# Mutations at a Modelled Binder Interface: Pyruvate Synthase

The target is pyruvate synthase; the sequence shown may be only one domain of it.

Target: MFEIRIHSRGGQGGVTAAKLLAQAAFNDHKYATAAPFYGAERRGAPVVSFVRISDEPIKVYSQIRSPDLVVVLDSSVMDVIDVLNGIKPDGTVLINSAHAVTMDGHTTHHVDLTGIALSLGLVVAGSPILNTPVLGALAKLGIVSQESARKAIRGTFTDERNVKAAEQAYAEVTV

Starting binder, a minibinder and the first reference: ESFEVEIEESDEESDVPFIWTFEPDDDGNPQKILELRPKGLVLTIRSNSDITDVLYKLLELDDLDDKIRDAIKKVLKDLEQ

Structure prediction before any mutation:
Amino acid sequence: MFEIRIHSRGGQGGVTAAKLLAQAAFNDHKYATAAPFYGAERRGAPVVSFVRISDEPIKVYSQIRSPDLVVVLDSSVMDVIDVLNGIKPDGTVLINSAHAVTMDGHTTHHVDLTGIALSLGLVVAGSPILNTPVLGALAKLGIVSQESARKAIRGTFTDERNVKAAEQAYAEVTV
Amino acid sequence: ESFEVEIEESDEESDVPFIWTFEPDDDGNPQKILELRPKGLVLTIRSNSDITDVLYKLLELDDLDDKIRDAIKKVLKDLEQ
């Protein structure tokens, strides 16, 4: 069982990213689940999304309390949320950032998903699209295959800039 | 394309408002499952295609339970970019 917690704000596509990731894992012939969790139901509030990936059927439906991977789509949530809460001792971090970030001794990978989305004009209602480029970064980290990530993106979005954003994140994420 | 929809009464509350499950069906074919838990109810959708299309079809029903309708709208809103 590989458990992923995604931190975002409402309206940033964190729930869609979780669904796309679970779909990509299923395209890789894995069992997968995706679910949101809301602490406070207001606009711009922190949103947590959960993804489970397994070689066996998944019988667990509760919140992920000890993730193997923490994904931070918006670093401003760290001002109000301990994004490392419950992370496994060997747990890793992927963060949307142009610069390296130190995360209390956890291996931390970064990529400027915001910059990638903006450079491709992937903006909806004034917000850069983060949910598709993040799959490219996750593919580079070996969470899903790049081909399965592309298939999941194309199954949801017709605009090929979404696949290009994922390919750029794949190339640019630090390992 | 096929889908199945089930609505049941339930006293049980969930930690999460809805969950997607991606797994094969009993015949080994690809299946997507969405489970919603509005107060007092459980909606389960099983489909071999995109569940978003099923959600839009359900919203077209004039006599759909208001709690189910609101829960479906919540899922669709959370999937917007």

Every structure here is modelled and every binding outcome is inferred from such models; nothing has been measured.

## 1. Strand 2, helix 2 and the C-terminal loop

Would you expect Phe22→Met, Asp78→Gly and Gln81→Tyr, made together, to help this binder engage the target?

Prediction: No, they should hinder engagement badly, and the reference stays. In strand 2, Phe22 packs on target Ala22, Gln23 and Phe26; Met22 keeps its backbone pairing with Ala32 but loses Gln23. In helix 2, Asp78 hydrogen-bonds to target Tyr38, while Gly78 hardly meets it. Tyr81 swaps target Ile129 and Phe157 for a new patch around Arg42 and Arg43. Glycine has no side chain to replace the aspartate's hydrogen bond, which may contribute, but the three mutations can't be separated.

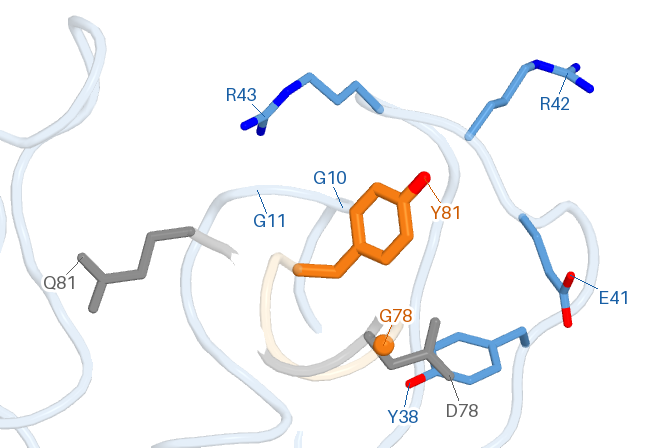
Close-up of Gln81→Tyr and Asp78→Gly, with the old side chains gray, the new ones orange and target residues including Tyr38, Glu41, Arg42 and Arg43 blue. Throughout, dashed lines are the polar contacts of just the one model drawn; the discussion ignores those that don't recur across predictions.

## 2. A loop proline and a strand glutamate

Claim: the variant with Pro17→Asp and Glu23→Lys is a better binder than the reference. Agree or disagree?

Prediction: Disagree; it is expected to bind far worse, and the reference stays. Pro17, in the loop before strand 2, packs on target Pro36 and Tyr38. Asp17 gains hydrogen bonds to both residues, yet it also sits near target Glu41. Two negative charges repel, a plausible cost. In strand 2, Lys23 still packs on target Tyr31 as Glu23 does, so the contacts show no clear fault there.

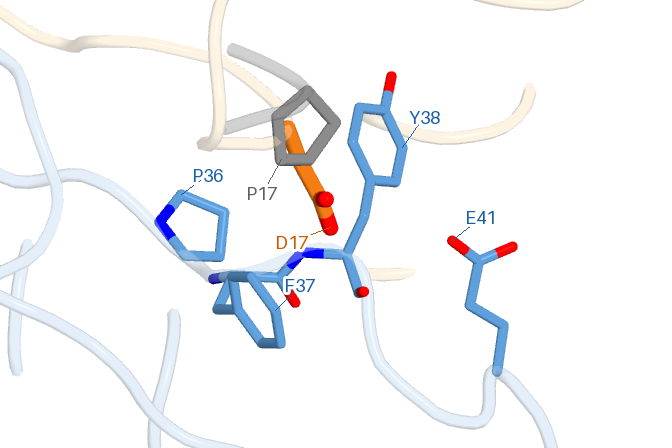
Close-up of Pro17→Asp beside target residues Pro36, Phe37, Tyr38 and Glu41.

## 3. Two neighbours in the first loop

True or false: Asp15→Glu with Val16→Phe makes the binder a weaker binder of the target.

Prediction: False, it becomes a stronger binder in the model, and this design is the new reference. Asp15 comes near target Phe37, Ser62 and Gln63 without settling on them. Glu15 packs on Phe37 and Gln63, and its side chain hydrogen-bonds to Gln63. Val16 packs only on target Ala35; Phe16 adds Phe37, Phe50, Ser62 and Gln63. Both new side chains are larger, which probably explains the added reach, though the pair doesn't show which matters more.

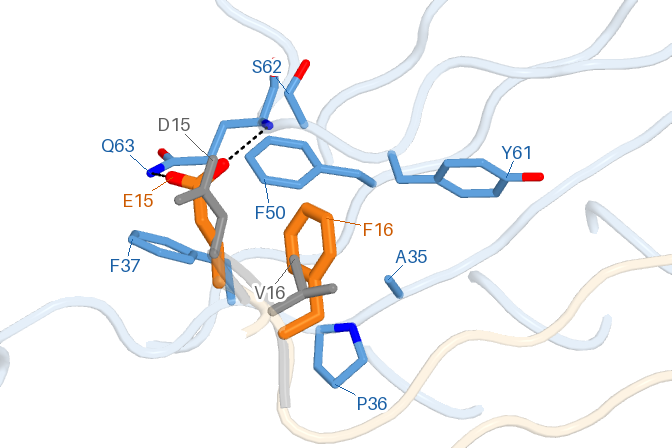
Close-up of Val16→Phe and Asp15→Glu among target residues Ala35, Phe37, Phe50, Ser62 and Gln63.

## 4. The last residue, alone

Would one anticipate the Gln81→Tyr variant to bind the target less well than the reference?

Prediction: No, comparable binding is anticipated, and the reference stays. Gln81, at the C-terminal end, packs on target Ile129. Tyr81 also packs on Val124, Phe157 and Asn162, and hydrogen-bonds to Asn162. The contacts don't explain why this richer set brings no predicted gain.

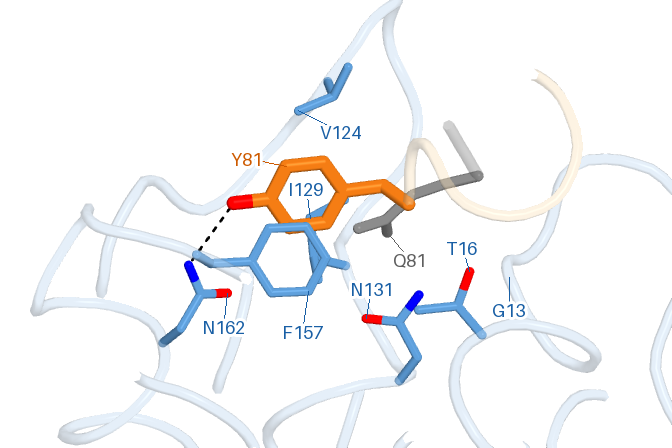
Close-up of Gln81→Tyr near target residues Val124, Ile129, Phe157 and Asn162.

## 5. Two sides of Tyr38

Would you expect Pro17→Leu and Lys74→Trp to help this binder engage the target?

Prediction: No, together they should hinder engagement, and the reference stays. Trp74, in helix 2, keeps the packing of Lys74 on target Tyr38 and adds a hydrogen bond to it. Leu17, however, has no lasting contact with the target, whereas Pro17 packs on Pro36 and Tyr38. Losing that nonpolar contact may outweigh the gain at position 74, but neither mutation is tested alone.

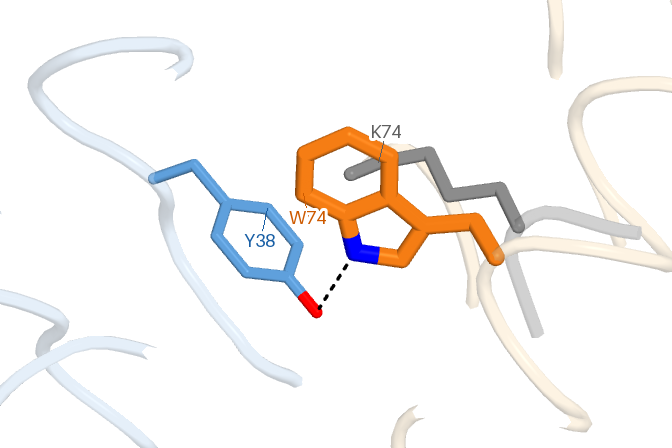
Close-up of Lys74→Trp beside target Tyr38.

## 6. Two strand phenylalanines and the C-terminus

Claim: the variant with Phe18→Asp, Phe22→Val and Gln81→Leu is a better binder than the reference. Agree or disagree?

Prediction: Disagree; it is expected to bind far worse, and the reference stays. In strand 2 of the reference, Phe18 packs on target Val15 and Pro36, and Phe22 on Ala22, Gln23 and Phe26. With the mutations, the model finds no binding pose it can trust, so no new contacts can be read. A charged Asp18 is a poor match for nonpolar Val15 and Pro36, and Val22 is smaller than phenylalanine; either could contribute.

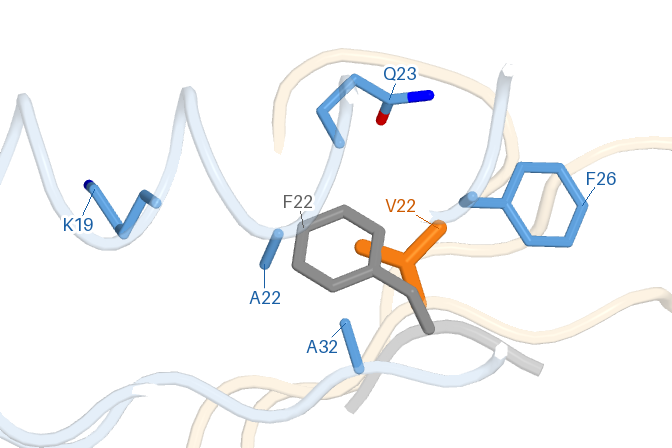
Close-up of Phe22→Val with target residues Lys19, Ala22, Gln23, Phe26 and Ala32.

## 7. One aromatic for another

True or false: Trp20→Phe makes the binder a weaker binder of the target.

Prediction: False, it becomes a stronger binder in the model, and this design is the new reference. Trp20, in strand 2, packs on target Lys19 and Ala34. Phe20 keeps Lys19 and the backbone hydrogen bonding with Ala34. Nearby, binder Asp50 now forms a salt bridge with Lys19, and Leu79 packs on it. The smaller ring may leave these neighbours more room around the lysine.

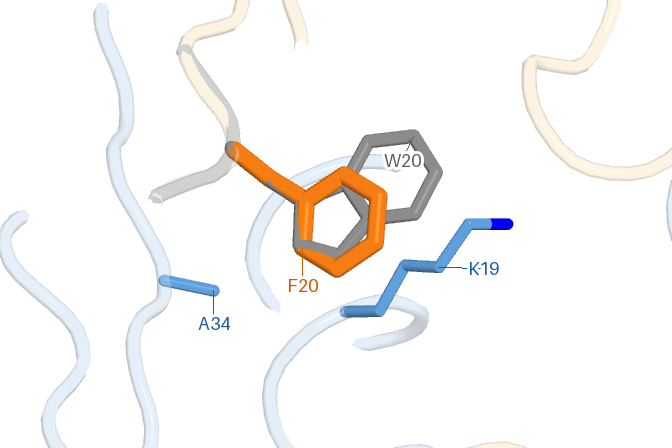
Close-up of Trp20→Phe with target residues Lys19 and Ala34.

## 8. The loop and both strands

Would one anticipate the variant with Phe16→Val, Ile19→Thr and Lys32→Tyr to bind the target less well than the reference?

Prediction: No; one would anticipate better binding, and this design is the new reference. Val16 gives up much of what Phe16 touches but keeps target Ala35 and Phe50. Thr19, in strand 2, keeps Ala35 and loses Tyr61. Tyr32, in strand 3, packs on target Phe26, where Lys32 only came near Gln23. Glu15 also gains a salt bridge with target Arg65. An aromatic ring suits Phe26 better than a charged lysine, a likely help, though the three mutations arrive together.

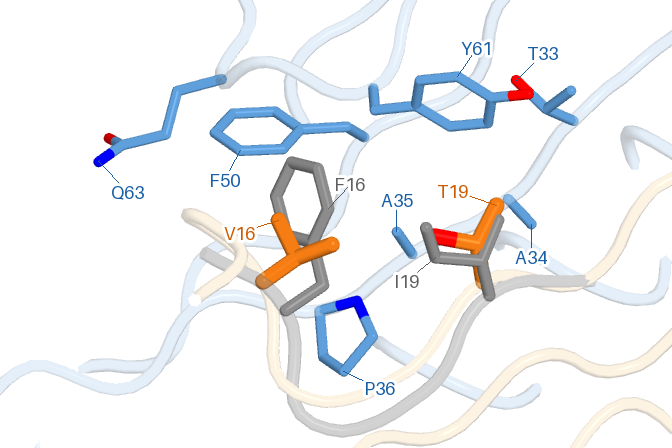
Close-up of Phe16→Val and Ile19→Thr near target residues Ala35, Phe50, Tyr61 and Gln63.

## 9. The first loop again

Would you expect Glu15→Phe and Pro17→Ile to help this binder engage the target?

Prediction: No, together they should hinder engagement, and the reference stays. Glu15 holds target Arg65 by a salt bridge and Gln63 by a hydrogen bond; Pro17 packs on Pro36 and Tyr38. Phe15 and Ile17 hold nothing steadily, and unchanged Val16 loses Ala35 and Phe50 too. Phenylalanine has no charge with which to pair Arg65, a likely part of the loss.

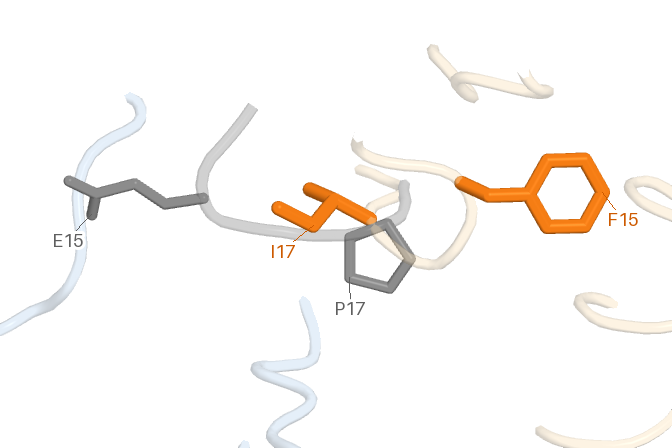
Close-up of Glu15→Phe and Pro17→Ile, with no target residue close enough to be drawn.

## 10. Phenylalanine returns to the loop

Claim: the variant with Val16→Phe, Phe18→Tyr and Glu23→Gly is a better binder than the reference. Agree or disagree?

Prediction: Disagree; it is expected to bind far worse, and the reference stays. Phe16 regains target Tyr61, Ser62 and Gln63. Tyr18 hydrogen-bonds to target Tyr38 but loses Val15. Gly23 barely meets Tyr31, on which Glu23 packs. Glycine's missing side chain may matter, but the set doesn't isolate a culprit.

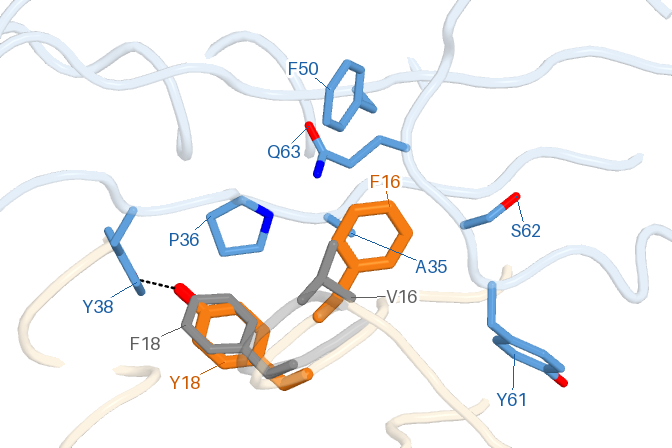
Close-up of Val16→Phe and Phe18→Tyr with target residues Ala35, Tyr38, Phe50, Tyr61 and Gln63.

## 11. Polar swaps at the edges

True or false: Val16→Thr, Gln31→Met and Leu79→Glu together make the binder a weaker binder of the target.

Prediction: True, it becomes far weaker in the model, and the reference stays. Thr16 gains a hydrogen bond to the backbone of target Pro36 but loses Phe50. Met31, in strand 3, stays as marginal near Phe26 as Gln31. In helix 2, Glu79 trades packing on Lys19 for a salt bridge with it, and Asp78 loses its hydrogen bond to Tyr38. Thr16 is more polar than valine, so it may suit Phe50 less well; the contacts don't account for the size of the drop.

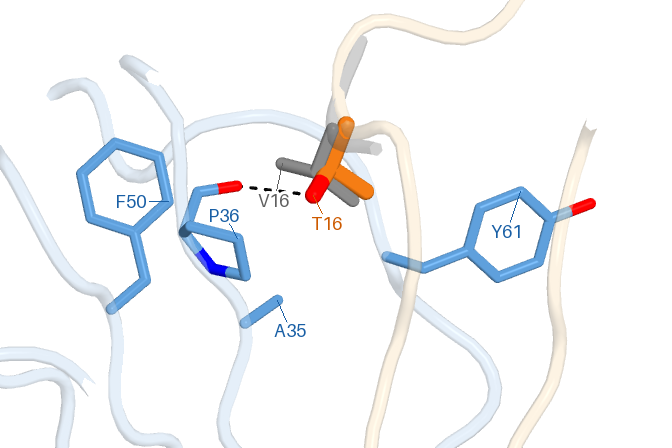
Close-up of Val16→Thr with target residues Ala35, Pro36, Phe50 and Tyr61.

## 12. Bigger and smaller at once

Would one anticipate the variant with Phe18→Leu, Phe22→Trp and Asp78→Trp to bind the target less well than the reference?

Prediction: Yes, much weaker binding is anticipated, and the reference stays. Trp22 reaches more of the target than Phe22 and hydrogen-bonds to Gln23. Elsewhere, Leu18 loses Val15, Trp78 loses the hydrogen bond to Tyr38, and unchanged Pro17 and Phe20 lose Tyr38 and Lys19. The bulk of two added tryptophans may disturb these neighbours, though no single mutation can be blamed.

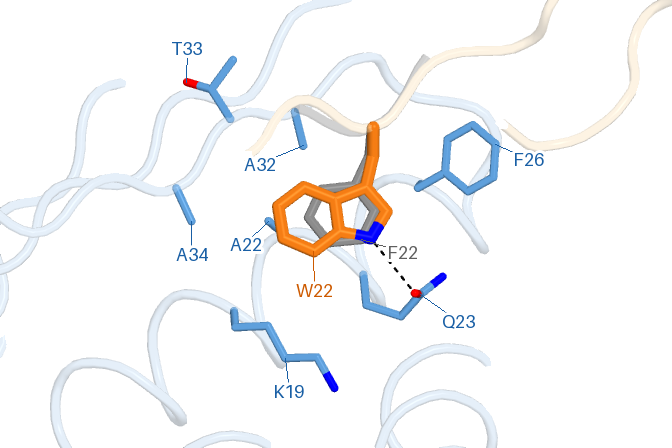
Close-up of Phe22→Trp with target residues Lys19, Ala22, Gln23, Phe26, Ala32, Thr33 and Ala34.

## 13. Removing a charge, changing a bystander

Would you expect Glu23→Gln and Arg37→His to help this binder engage the target?

Prediction: No, together they should hinder engagement strongly, and the reference stays. Gln23 still packs on target Tyr31, and loop residue 37 has no steady target contact before or after. Phe18 and Asp78 both lose Val15, but the contacts don't explain so large a drop.

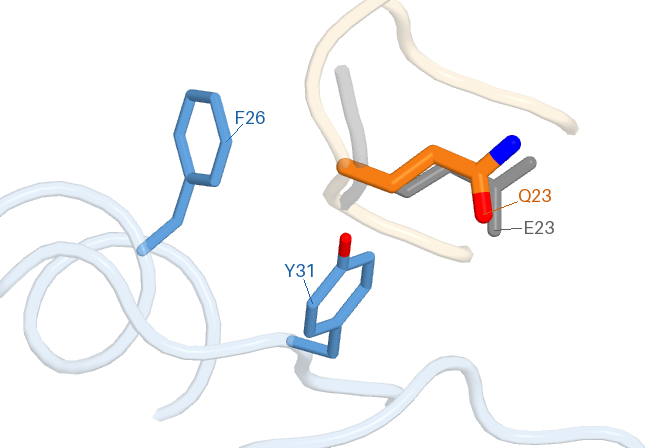
Close-up of Glu23→Gln with target residues Phe26 and Tyr31.

## 14. A polar ring in strand 2

Claim: the Phe20→His variant is a better binder than the reference. Agree or disagree?

Prediction: Disagree; it is expected to bind worse, and the reference stays. His20 keeps its packing on target Lys19 and its backbone hydrogen bonding with Ala34, but no longer packs on Ala34. Phe18 and Asp78 also lose Val15. Histidine is more polar than phenylalanine, so it probably suits this nonpolar contact less.

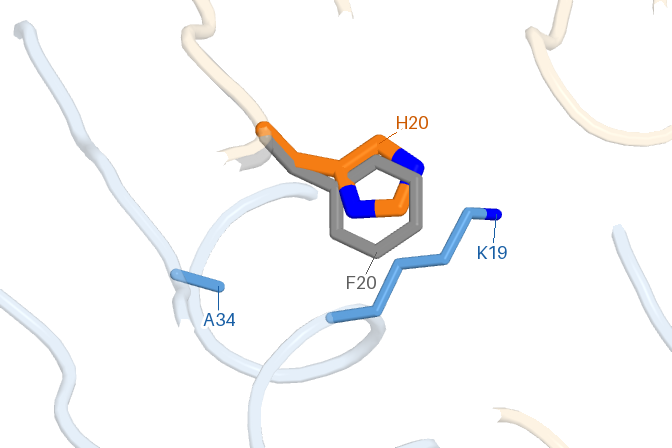
Close-up of Phe20→His with target residues Lys19 and Ala34.

## 15. Three changes along strand 2

True or false: Phe20→Tyr, Phe22→Lys and Pro24→Ile together make the binder a weaker binder of the target.

Prediction: True, it becomes far weaker in the model, and the reference stays. Phe20 packs on target Lys19 and Ala34, Phe22 on Ala22, Gln23, Phe26 and Ala32, and Pro24 on Tyr31. After the mutations the predicted pose is too uncertain to read. Placing a charged lysine against Ala22 and Phe26 is a likely problem, but not an isolated one.

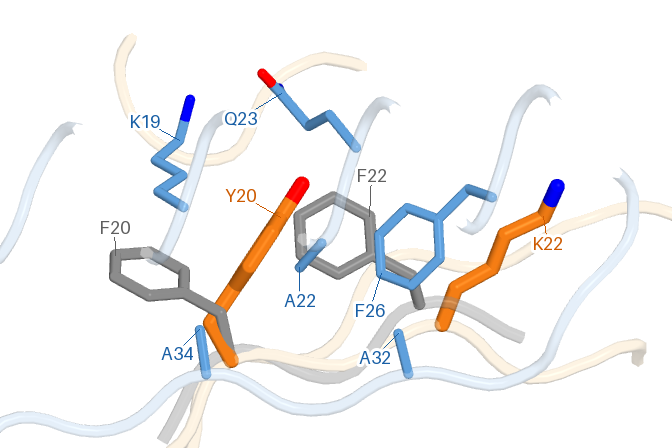
Close-up of Phe20→Tyr and Phe22→Lys with target residues Lys19, Ala22, Gln23, Phe26, Ala32 and Ala34.

## 16. The strand's end and the helix's end

Would one anticipate the variant with Pro24→Phe and Leu79→Ile to bind the target less well than the reference?

Prediction: Yes, weaker binding is anticipated, and the reference stays. Phe24 keeps target Tyr31 and adds Phe26 and His29. Ile79 keeps both the packing on Lys19 and the backbone hydrogen bond to Thr16. Nothing in these contacts explains the decline.

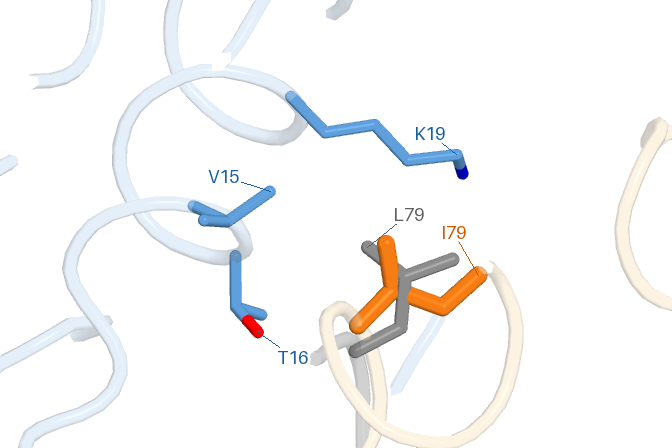
Close-up of Leu79→Ile with target residues Val15, Thr16 and Lys19.

## The final design

The best design is the one from section 8, predicted to bind far better than the start. It differs by Asp15→Glu, Ile19→Thr, Trp20→Phe and Lys32→Tyr; position 16 is valine again.

Final binder: ESFEVEIEESDEESEVPFTFTFEPDDDGNPQYILELRPKGLVLTIRSNSDITDVLYKLLELDDLDDKIRDAIKKVLKDLEQ

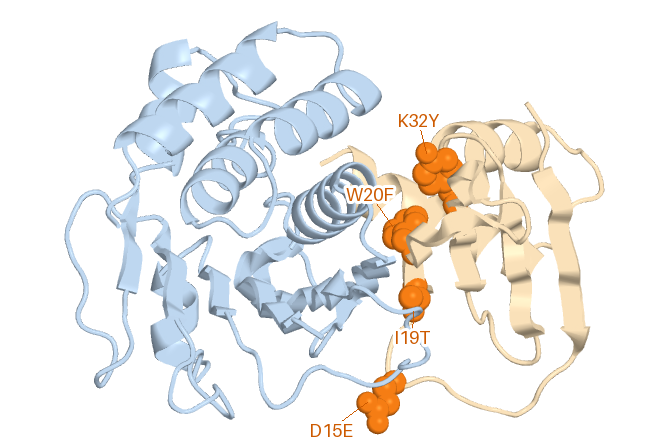
The whole final complex, target pale blue and binder pale orange, with the side chains that differ from the start as orange spheres.

## What this target wants from a binder

The predictions favor a strand that pairs with target Ala32 and Ala34 and presents phenylalanines. Position 20 has the clearest evidence: phenylalanine beats both tryptophan and histidine in single changes. Phenylalanine is also favored at 18, against Val15 and Pro36, and at 22, against Ala22 and Phe26; every replacement there falls in a losing set, but always with other mutations.

In the loop, position 15 favors glutamate, long and negative, for Gln63 and Arg65. Proline at 17 looks worth keeping. Position 16 favors a nonpolar side chain, but valine versus phenylalanine remains unsettled, since each appears in a winning set.

Aspartate at 78, for Tyr38, and leucine at 79, for Lys19, are best kept, as are Glu23 and Pro24 near Tyr31, though none is tested alone. Tyrosine at 32 is a promising partner for Phe26. Position 81 tolerates tyrosine without predicted gain.

Avoid charge against the nonpolar patches, and a negative side chain at 17 near Glu41. Above all, don't equate more contacts with better predicted binding: several designs gain contacts and still fall behind.